Fitting a minibinder to a molybdenum cofactor guanylyltransferase

How does a small helical protein grip a surface that is part grease and part charge? Our target, a probable molybdenum cofactor guanylyltransferase from Thermococcaceae, offers a helix face flanked by loops and a strand, with hydrophobic side chains lying among basic and acidic ones. A binder must cover the former while leaving the latter either paired or in water. All structures and binding effects here are predicted by computer, and none is measured at the bench.

Target sequence: MMGVILAGGKSKRFGEDKLLYRVDGKPLILHTTERLLKARLVEDVLIVTSKERREKFEDLGFSVLVDELLIGPIGGVYISLKEVGDAFVVAGDMPRINPSFVDLIIGTFYKSESLVCVPVWENGYMEPLHAAYSKDFAEVLRKAIEREEYSLNQAIRGVNFCEIEIENLPPEFGESLFNINKKSDLKSAQLLGQNHVLF

Starting binder, 74 residues: MNEEKKQEYRDLFDEYKEDIVEFLDKGPPKFGAALAAMKLMEYGFPDSITKDDYLILYDVAEEFYDKYLKEKKQ

Predicted starting complex, target first:
């Protein structure tokens, strides 16, 4: 399955391009992609981003798809499925992706007749930017976009989808879902937690 | 075609049985066969894994999980 990184988010809290901000000498997006590529069911990775940011990611050695719709994550997912078929889609700011959890989701997706296989919390919250998608979901998204309905979550709930109940899994899988929203998340989050270990 | 590949996966499940059983004892039963398949993949097997390869692996993982359930009830 192709891994797809959605790199269209705003970086206001960072004061600069968050995904290119260096953590331990590597851009944040490289932490995300390196972990995603460790999943055995992920064949390769590409970036979905704006036309303006295309060259920055190409200079890092990525294959890039340009999102010309600019209508949020639903547009990025739609373009991904249209261009590459079945895809595992993640946000670019997930530096703690667990490759085994990705494999569990993709493997469960392959056994299902579902258009989407998505992690869910007990309270019903979904993680649509850490999920497996069928190429056949692209037509659902095309129709939703045509109606100016831009909620990815509503599109998922409108079809047969497979739920991965997070609380029923090993606790470390939940760490896969952690996003970086501001610079303090790097220091206070487990990404820099090595400060506890080196005493 | 794939009976030989199934036997390779059975042999791998037998080789790593103790580790996989220990893992499954901690996990929820809902994803049992999928968890067994995932655990074998963590050992780096098979070397190349397509959708079709995964489906063969999963069939063997179901066999393994059914035996695990029978042995656990005894």
């Amino acid at each position: 399955m192709m891994g797809v990184i959605l790199a269209g988010g705003k970086s206001k809290r960072f004061g600069e391009d968050k995904l290119l901000y260096r953590v331990d000498g590597k851009p944040l997006i490289l932490h995300t992609t390196e972990r995603l590529l460790k999943a055995r069911l992920v064949e390769d990775v590409l970036i979905v981003t704006s036309k303006e940011r295309r060259e920055k990611f190409e200079d890092l050695g990525f294959s890039v798809l340009v999102d010309e719709l600019l209508i949020g994550p639903i547009g990025g997912v739609y373009i991904s499925l249209k261009e590459v078929g079945d895809a595992f889609v993640v946000a670019g700011d997930m530096p703690r992706i667990n490759p085994s959890f990705v494999d569990l989701i993709i493997g469960t997706f392959y056994k299902s007749e579902s258009l989407v296989c998505v992690p869910v919390w007990e309270n019903g919250y979904m993680e649509p930017l850490h999920a497996a998608y069928s190429k056949d979901f692209a037509e659902v998204l095309r129709k939703a976009i045509e109606r100016e309905e831009y909620s990815l979550n509503q599109a998922i709930r409108g079809v047969n989808f497979c739920e991965i109940e997070i609380e029923n899994l090993p606790p470390e899988f939940g760490e896969s879902l952690f996003n970086i929203n501001k610079k303090s998340d790097l220091k206070s989050a487990q990404l820099l937690g090595q400060n506890h270990v080196l005493f | 075609m794939n009976e030989e590949k199934k036997q390779e996966y059975r042999d791998l499940f037998d080789e790593y049985k103790e580790d996989i059983v220990e893992f499954l004892d901690k996990g929820p039963p809902k994803f049992g066969a999928a968890l067994a398949a995932m655990k074998l993949m963590e050992y780096g097997f098979p070397d190349s894994i397509t959708k079709d390869d995964y489906l063969i692996l999963y069939d063997v993982a179901e066999e393994f999980y059914d035996k695990y359930l029978k042995e656990k009830k005894q």

The binder meets the target through its second and third helices and the loop preceding each. Mutations are always in the binder, and each round builds on the current lead, initially the starting design.

Round 1. We begin with I49M/L55F/Y58W. Loop residue I49 rests against target L41; on helix 3, L55 touches target Y110 and K111, and Y58 touches K111. The variant's predicted binding underperforms the current lead. All three replacements keep the same partners, so the extra length and bulk find nothing new, but the contacts do not reveal which mutation is costly.

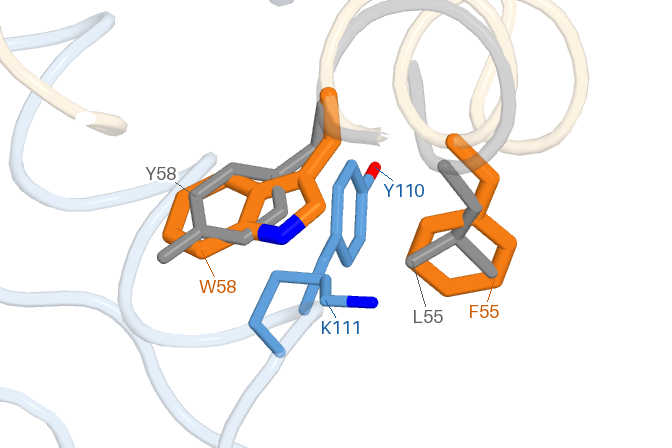
L55F and Y58W beside target Y110 and K111, with old side chains gray, new ones orange and target residues blue. Here and below, any dashes link polar atoms that lie close in one sampled model; some don't hold up in repeat predictions, and the text doesn't count them.

Round 2. I49W alone replaces the isoleucine against target L41. Here is what it does in the model: it lowers affinity. W49 keeps L41 and adds both packing and a backbone-to-backbone hydrogen bond with target R40. These gains do not explain a loss; perhaps the loop accommodates so large a ring poorly.

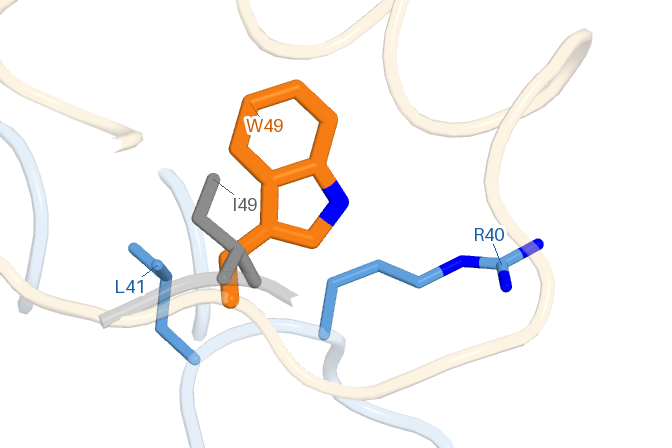
I49W with target R40 and L41.

Round 3. L35S/M41Q alters helix 2, where L35 covers target L104, and M41 lies against target R40, L41 and D103 while making a backbone hydrogen bond to R40. With these mutations, predicted affinity falls steeply. S35 has no lasting contact, Q41 retains only R40, and binder L55 loses target Y110. Reduced hydrophobic burial is the likely cause, though we cannot divide the blame.

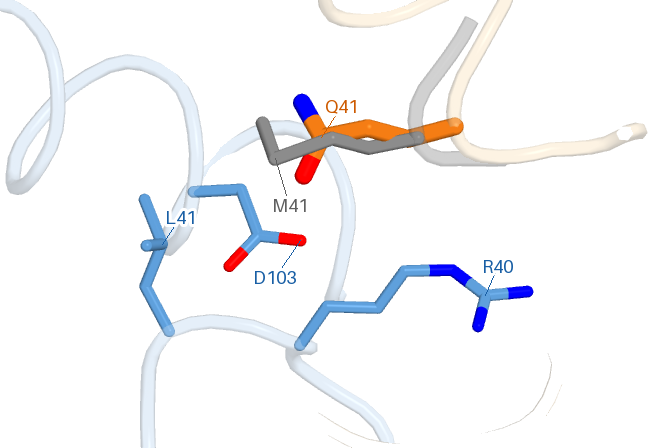
M41Q with target R40, L41 and D103.

Round 4. D47E lengthens an acidic residue in the loop after helix 2, where D47 makes a backbone hydrogen bond to target R40. The variant's computed binding outperforms the current lead, and we carry it forward. E47 itself only grazes R40, but binder F45 and S48 now lean on that arginine, and F45 hydrogen-bonds to it through the backbone while P46 ceases to. The benefit probably comes from a resettled loop.

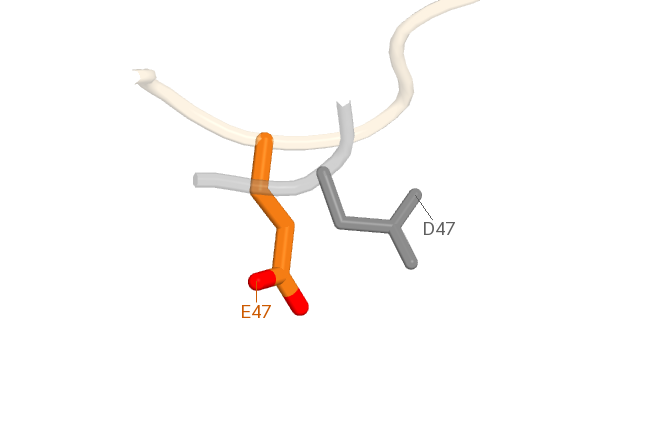
D47E, with the old binder laid onto the new pose and no target residue near enough to draw.

Round 5. L55K puts a charge on helix 3, where leucine lies against target Y110. The predicted effect is lower affinity. K55 merely brushes target Y110, K111 and E113, and binder F45 and S48 lose their packing with target R40. Binder D59 gains a salt bridge to K111, which apparently cannot make up for the lost packing.

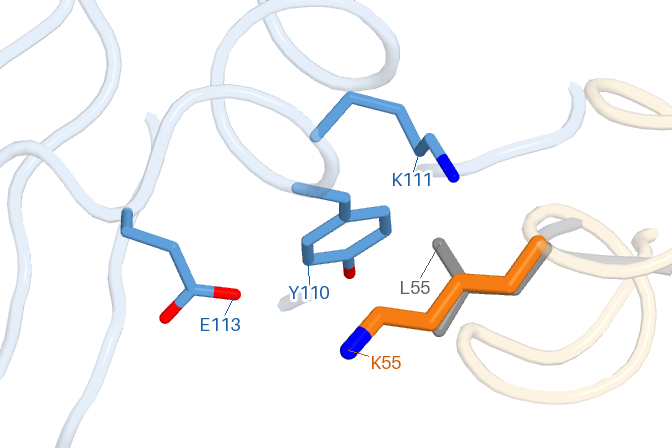
L55K with target Y110, K111 and E113.

Round 6. E47R reverses the charge of a loop residue at the fringe of target R40. Here modelled affinity is about preserved, and the lead keeps E47. R47 is just as peripheral, with small contact gains and losses elsewhere. Since either charge serves, attraction to R40 is unlikely to explain round 4.

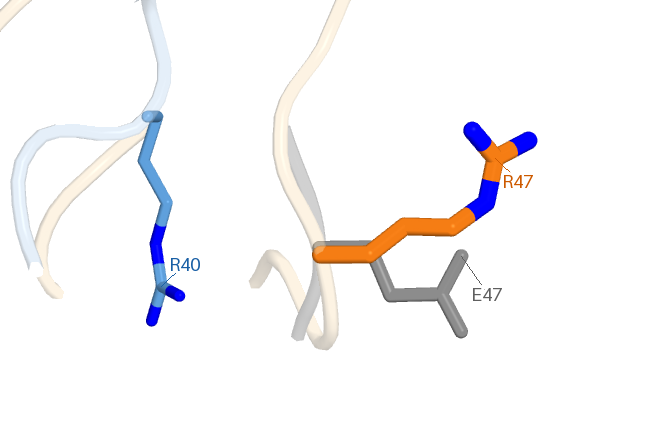
E47R near target R40.

Round 7. F31Y/Y58H changes two aromatics: loop residue F31, against target I164 and L169, and Y58, against target K111. Predicted binding parallels the current lead, so the pair is set aside. Y31 keeps L169 and hydrogen-bonds to the backbone of target E165 but loses I164, while H58 stays on K111. The two mutations may each be neutral, or they may cancel.

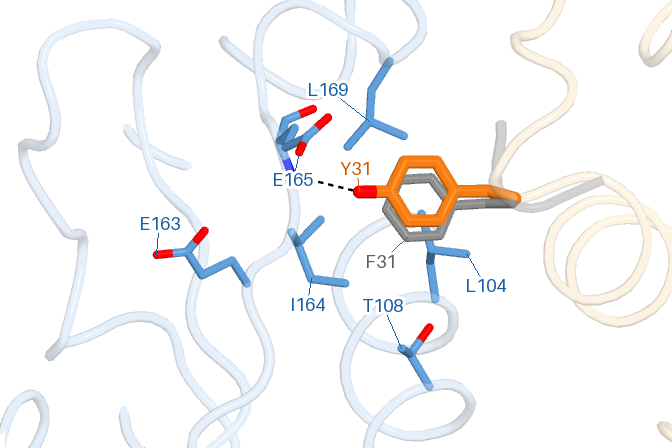
F31Y among target I164, E165 and L169.

Round 8. G27Q/F31Y combines that tyrosine with a change in the same loop. G27 has no stable partner, and F31 touches target I164 and L169. Together the mutations raise predicted affinity, and both join the lead. Q27 reaches target P170, while Y31 contacts target I164, E165, N168 and L169 and again bonds to the E165 backbone. Binder K30 also settles against E165. Broader coverage plausibly helps, though neither mutation is tested alone.

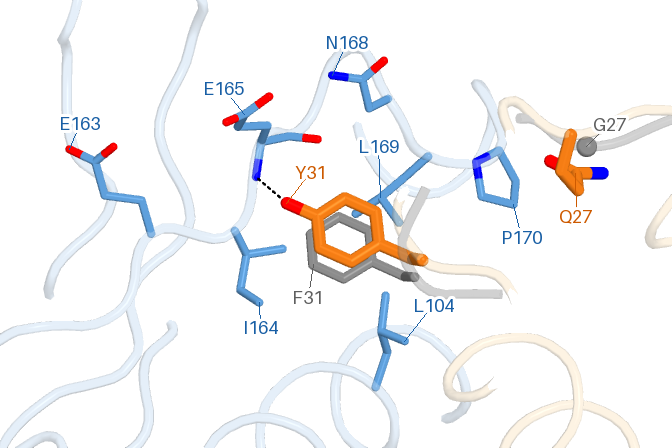
G27Q and F31Y with target I164, E165, N168, L169 and P170.

Round 9. Next is A34M/M38L/K51V. On helix 2, A34 skims target L104 and T108, and M38 contacts target S100 and F173; on helix 3, K51 lies along target Y110. With these three, computed affinity drops sharply. M34 meets target L104, G107 and T108, L38 shifts to target D103, L104 and F199, and V51 keeps Y110. Meanwhile binder F23 and Q27 lose target P170, and Y31 loses its packing with target E165. Reshaping the centre may disturb the edge, but no single culprit is isolated.

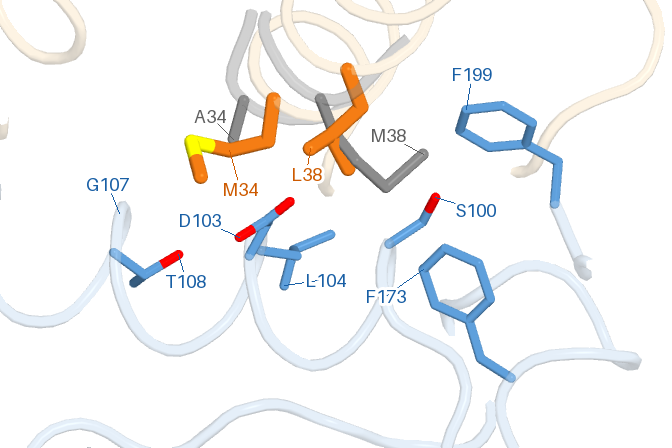
A34M and M38L with target S100, D103, L104, G107, T108, F173 and F199.

Round 10. F45I/P46D/S48K rebuilds the loop after helix 2. In this lead's model, F45 grazes target R40, P46 makes a backbone hydrogen bond to it, and S48 lightly touches target R40 and V42. The variant is predicted to outperform the current lead and replaces it. I45 makes a backbone hydrogen bond to R40, and D46 forms a salt bridge with it. K48 lies against R40 and V42 and hydrogen-bonds to the backbone of target L37, A39 and V42. A lysine amine suits carbonyl oxygens clustered at a helix end, a likely contribution, although the credit belongs to the trio.

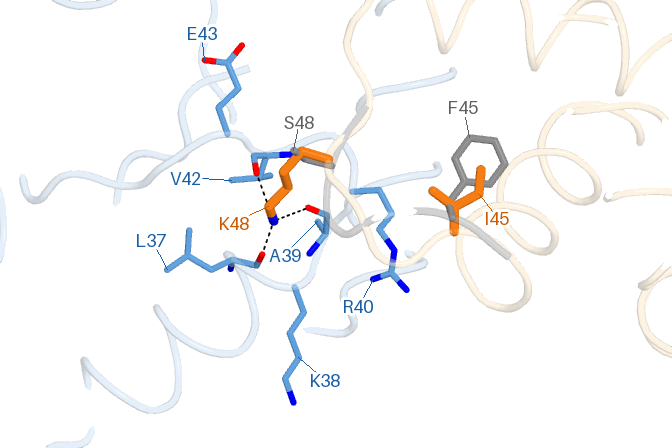
F45I and S48K with target L37, A39, R40 and V42.

Round 11. D46P/E47P/K48S acts on the same loop, where D46 pairs with target R40, E47 sits at its margin, and K48 bonds to the target backbone. The computed result is lower affinity. P46 offers a backbone hydrogen bond instead of the salt bridge, P47 and S48 make only glancing contact, and binder Q27, M38 and I49 each lose a contact. This supports a role for D46 and K48, though the added proline at 47 may also matter.

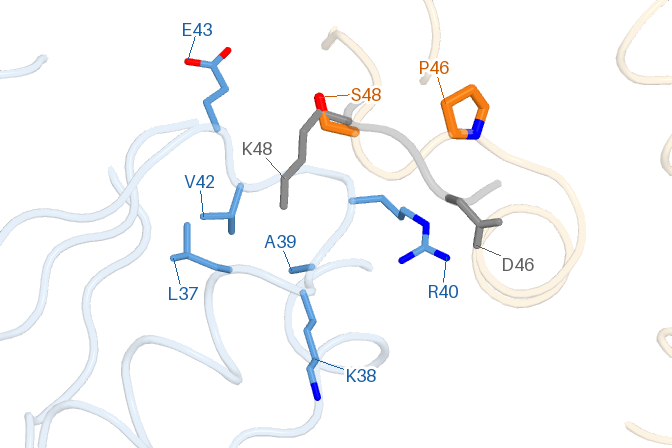
D46P and K48S with target L37, A39, R40 and V42.

Round 12. Y58R replaces the helix 3 ring that rests on target K111. With this mutation, predicted affinity holds about level, and the lead is unchanged. R58 lies against K111 despite their like charges, probably because the hydrocarbon stems can touch while the tips stay in water.

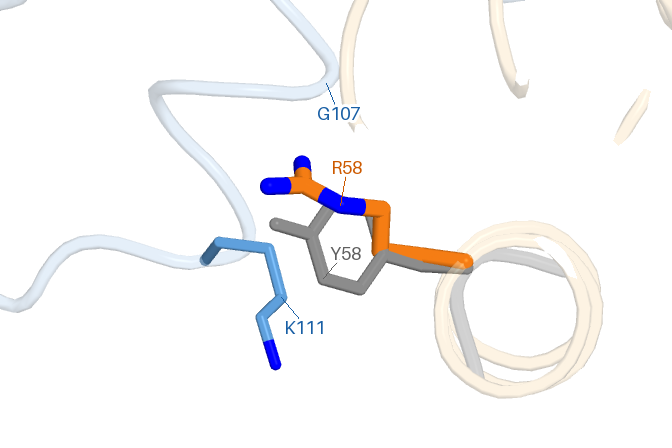
Y58R with target G107 and K111.

Round 13. I49V trims a loop residue that now contacts target R40 and L41 and shares a backbone-to-backbone hydrogen bond with R40. Modelled binding roughly matches the current lead, which keeps I49. Valine preserves all these interactions, although binder L55 loses target K111. The extra carbon of isoleucine seems dispensable.

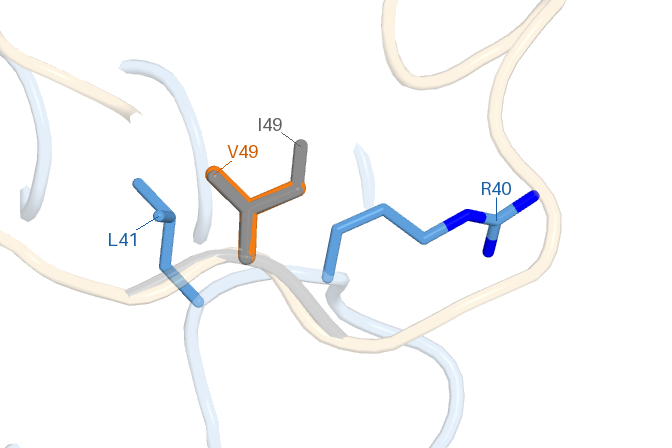
I49V with target R40 and L41.

Round 14. Q27M/I49A changes the glutamine against target P170 and the isoleucine against target R40 and L41. The pair leaves predicted affinity about unchanged and is not adopted. M27 still reaches P170. A49 gives up its packing but keeps the backbone hydrogen bond, and binder K30, M41 and L55 each lose an interaction. Unless methionine is compensating, position 49 tolerates shrinking better than it tolerates tryptophan.

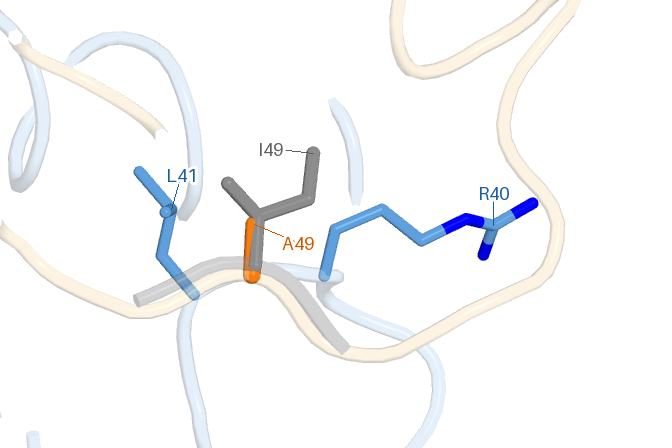
I49A with target R40 and L41.

Round 15. Y58F removes the hydroxyl from the ring against target K111. Computed affinity is again about preserved, and Y58 stays. F58 makes the same contact, so the hydroxyl appears to contribute little.

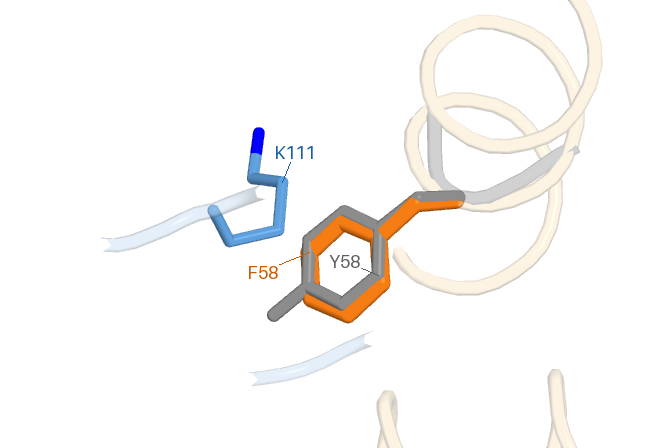
Y58F with target K111.

Round 16. Y54L replaces the helix 3 tyrosine that spans target L41, G107 and Y110. Predicted binding falls far short of the current lead. L54 keeps those neighbours, yet binder M41 loses target L41 and D103, and Q27 loses target P170; new contacts from binder A34, L35 and Y58 do not compensate. Glycine leaves a hollow on a helix face, and a broad ring probably fills this one better than branched leucine, keeping the binder seated.

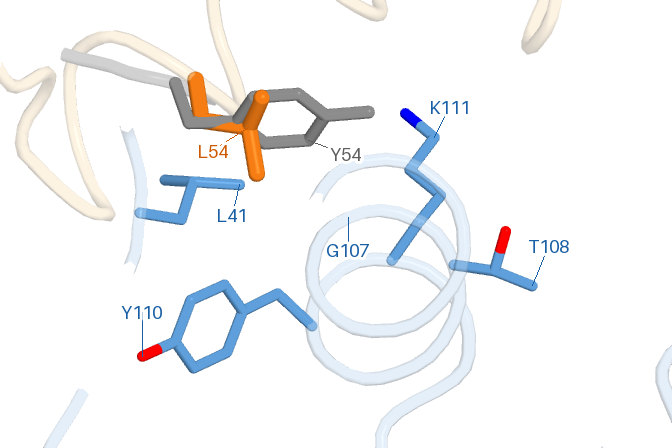
Y54L with target L41, G107 and Y110.

Round 17. Now consider K30N/E42A/K48E. Loop residue K30 forms a salt bridge with target E165, E42 on helix 2 hydrogen-bonds to target S100, and K48 bonds to the backbone of target L37, A39 and V42. These mutations greatly lower predicted affinity. All those polar links vanish: N30 moves to target N168, A42 makes only faint contact, and E48 sits near the like-charged target E43. Lost bonds and new repulsion could both contribute, in unknown shares.

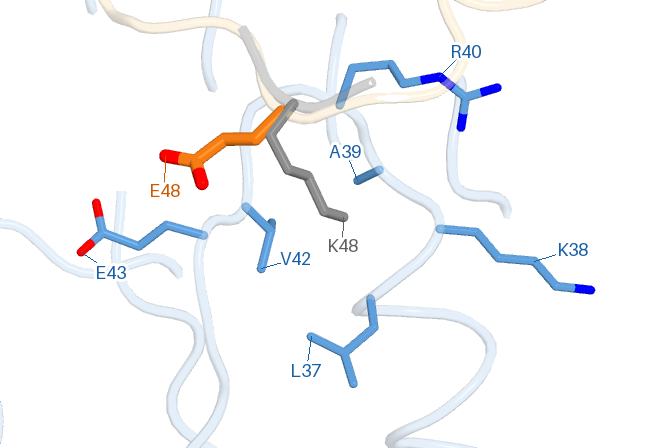
K48E with target L37, A39, V42 and E43.

Round 18. K51E/Y54L changes two helix 3 residues that contact target Y110, with Y54 also covering target L41 and G107. With this pair, modelled affinity plunges. Both replacements keep their partners, but binder M41 again loses target L41, Q27 loses target P170, and M38 loses target L104. Y54L alone causes a large drop, so we learn little about K51E.

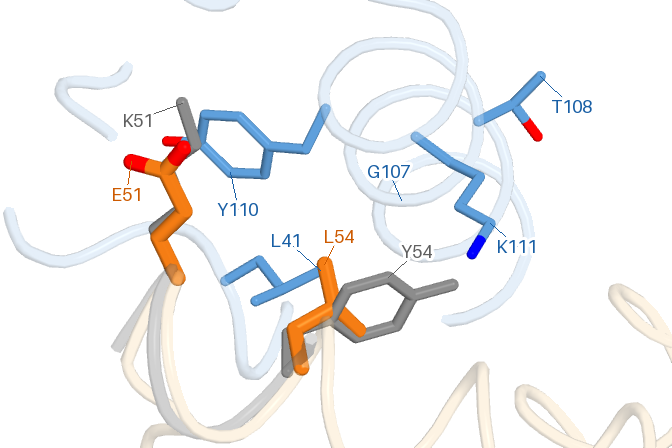
K51E and Y54L with target L41, G107 and Y110.

The best design overall is the lead from round 10, carrying G27Q/F31Y/F45I/P46D/D47E/S48K. It is predicted to bind far better than the start, with a confidently modelled interface.

Final binder: MNEEKKQEYRDLFDEYKEDIVEFLDKQPPKYGAALAAMKLMEYGIDEKITKDDYLILYDVAEEFYDKYLKEKKQ

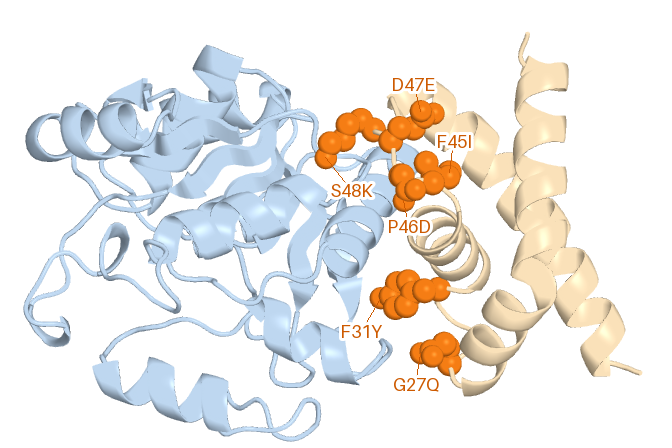
The whole final complex, target pale blue and binder pale orange, with side chains that differ from the start as orange spheres.

What does this target want? At the centre, the predictions favor an aromatic ring at binder position 54, over target L41, G107 and Y110, the clearest requirement from a single mutation. They also favor keeping hydrophobic L55 against target Y110 and, on evidence from combined mutations, L35, M38 and M41 on helix 2 beside a small residue at 34.

All the predicted gains come from the two loops, mostly in groups. One loop does best with an acid at 46 for target R40 and lysine at 48 for the target's backbone carbonyls, alongside I45 and glutamate or arginine at 47. The other favors tyrosine at 31 for the backbone of target E165, lysine at 30 for its carboxylate, and a side chain such as glutamine or methionine at 27 to reach target P170. Position 58 accepts tyrosine, phenylalanine or arginine, and 49 accepts a modest aliphatic residue.

The predictions discourage leucine at 54, lysine at 55 and tryptophan at 49. They also weigh against combinations that make helix 2's contact face polar, repack its centre, or strip the loops' polar links, including one that puts an acid at 48 beside target E43.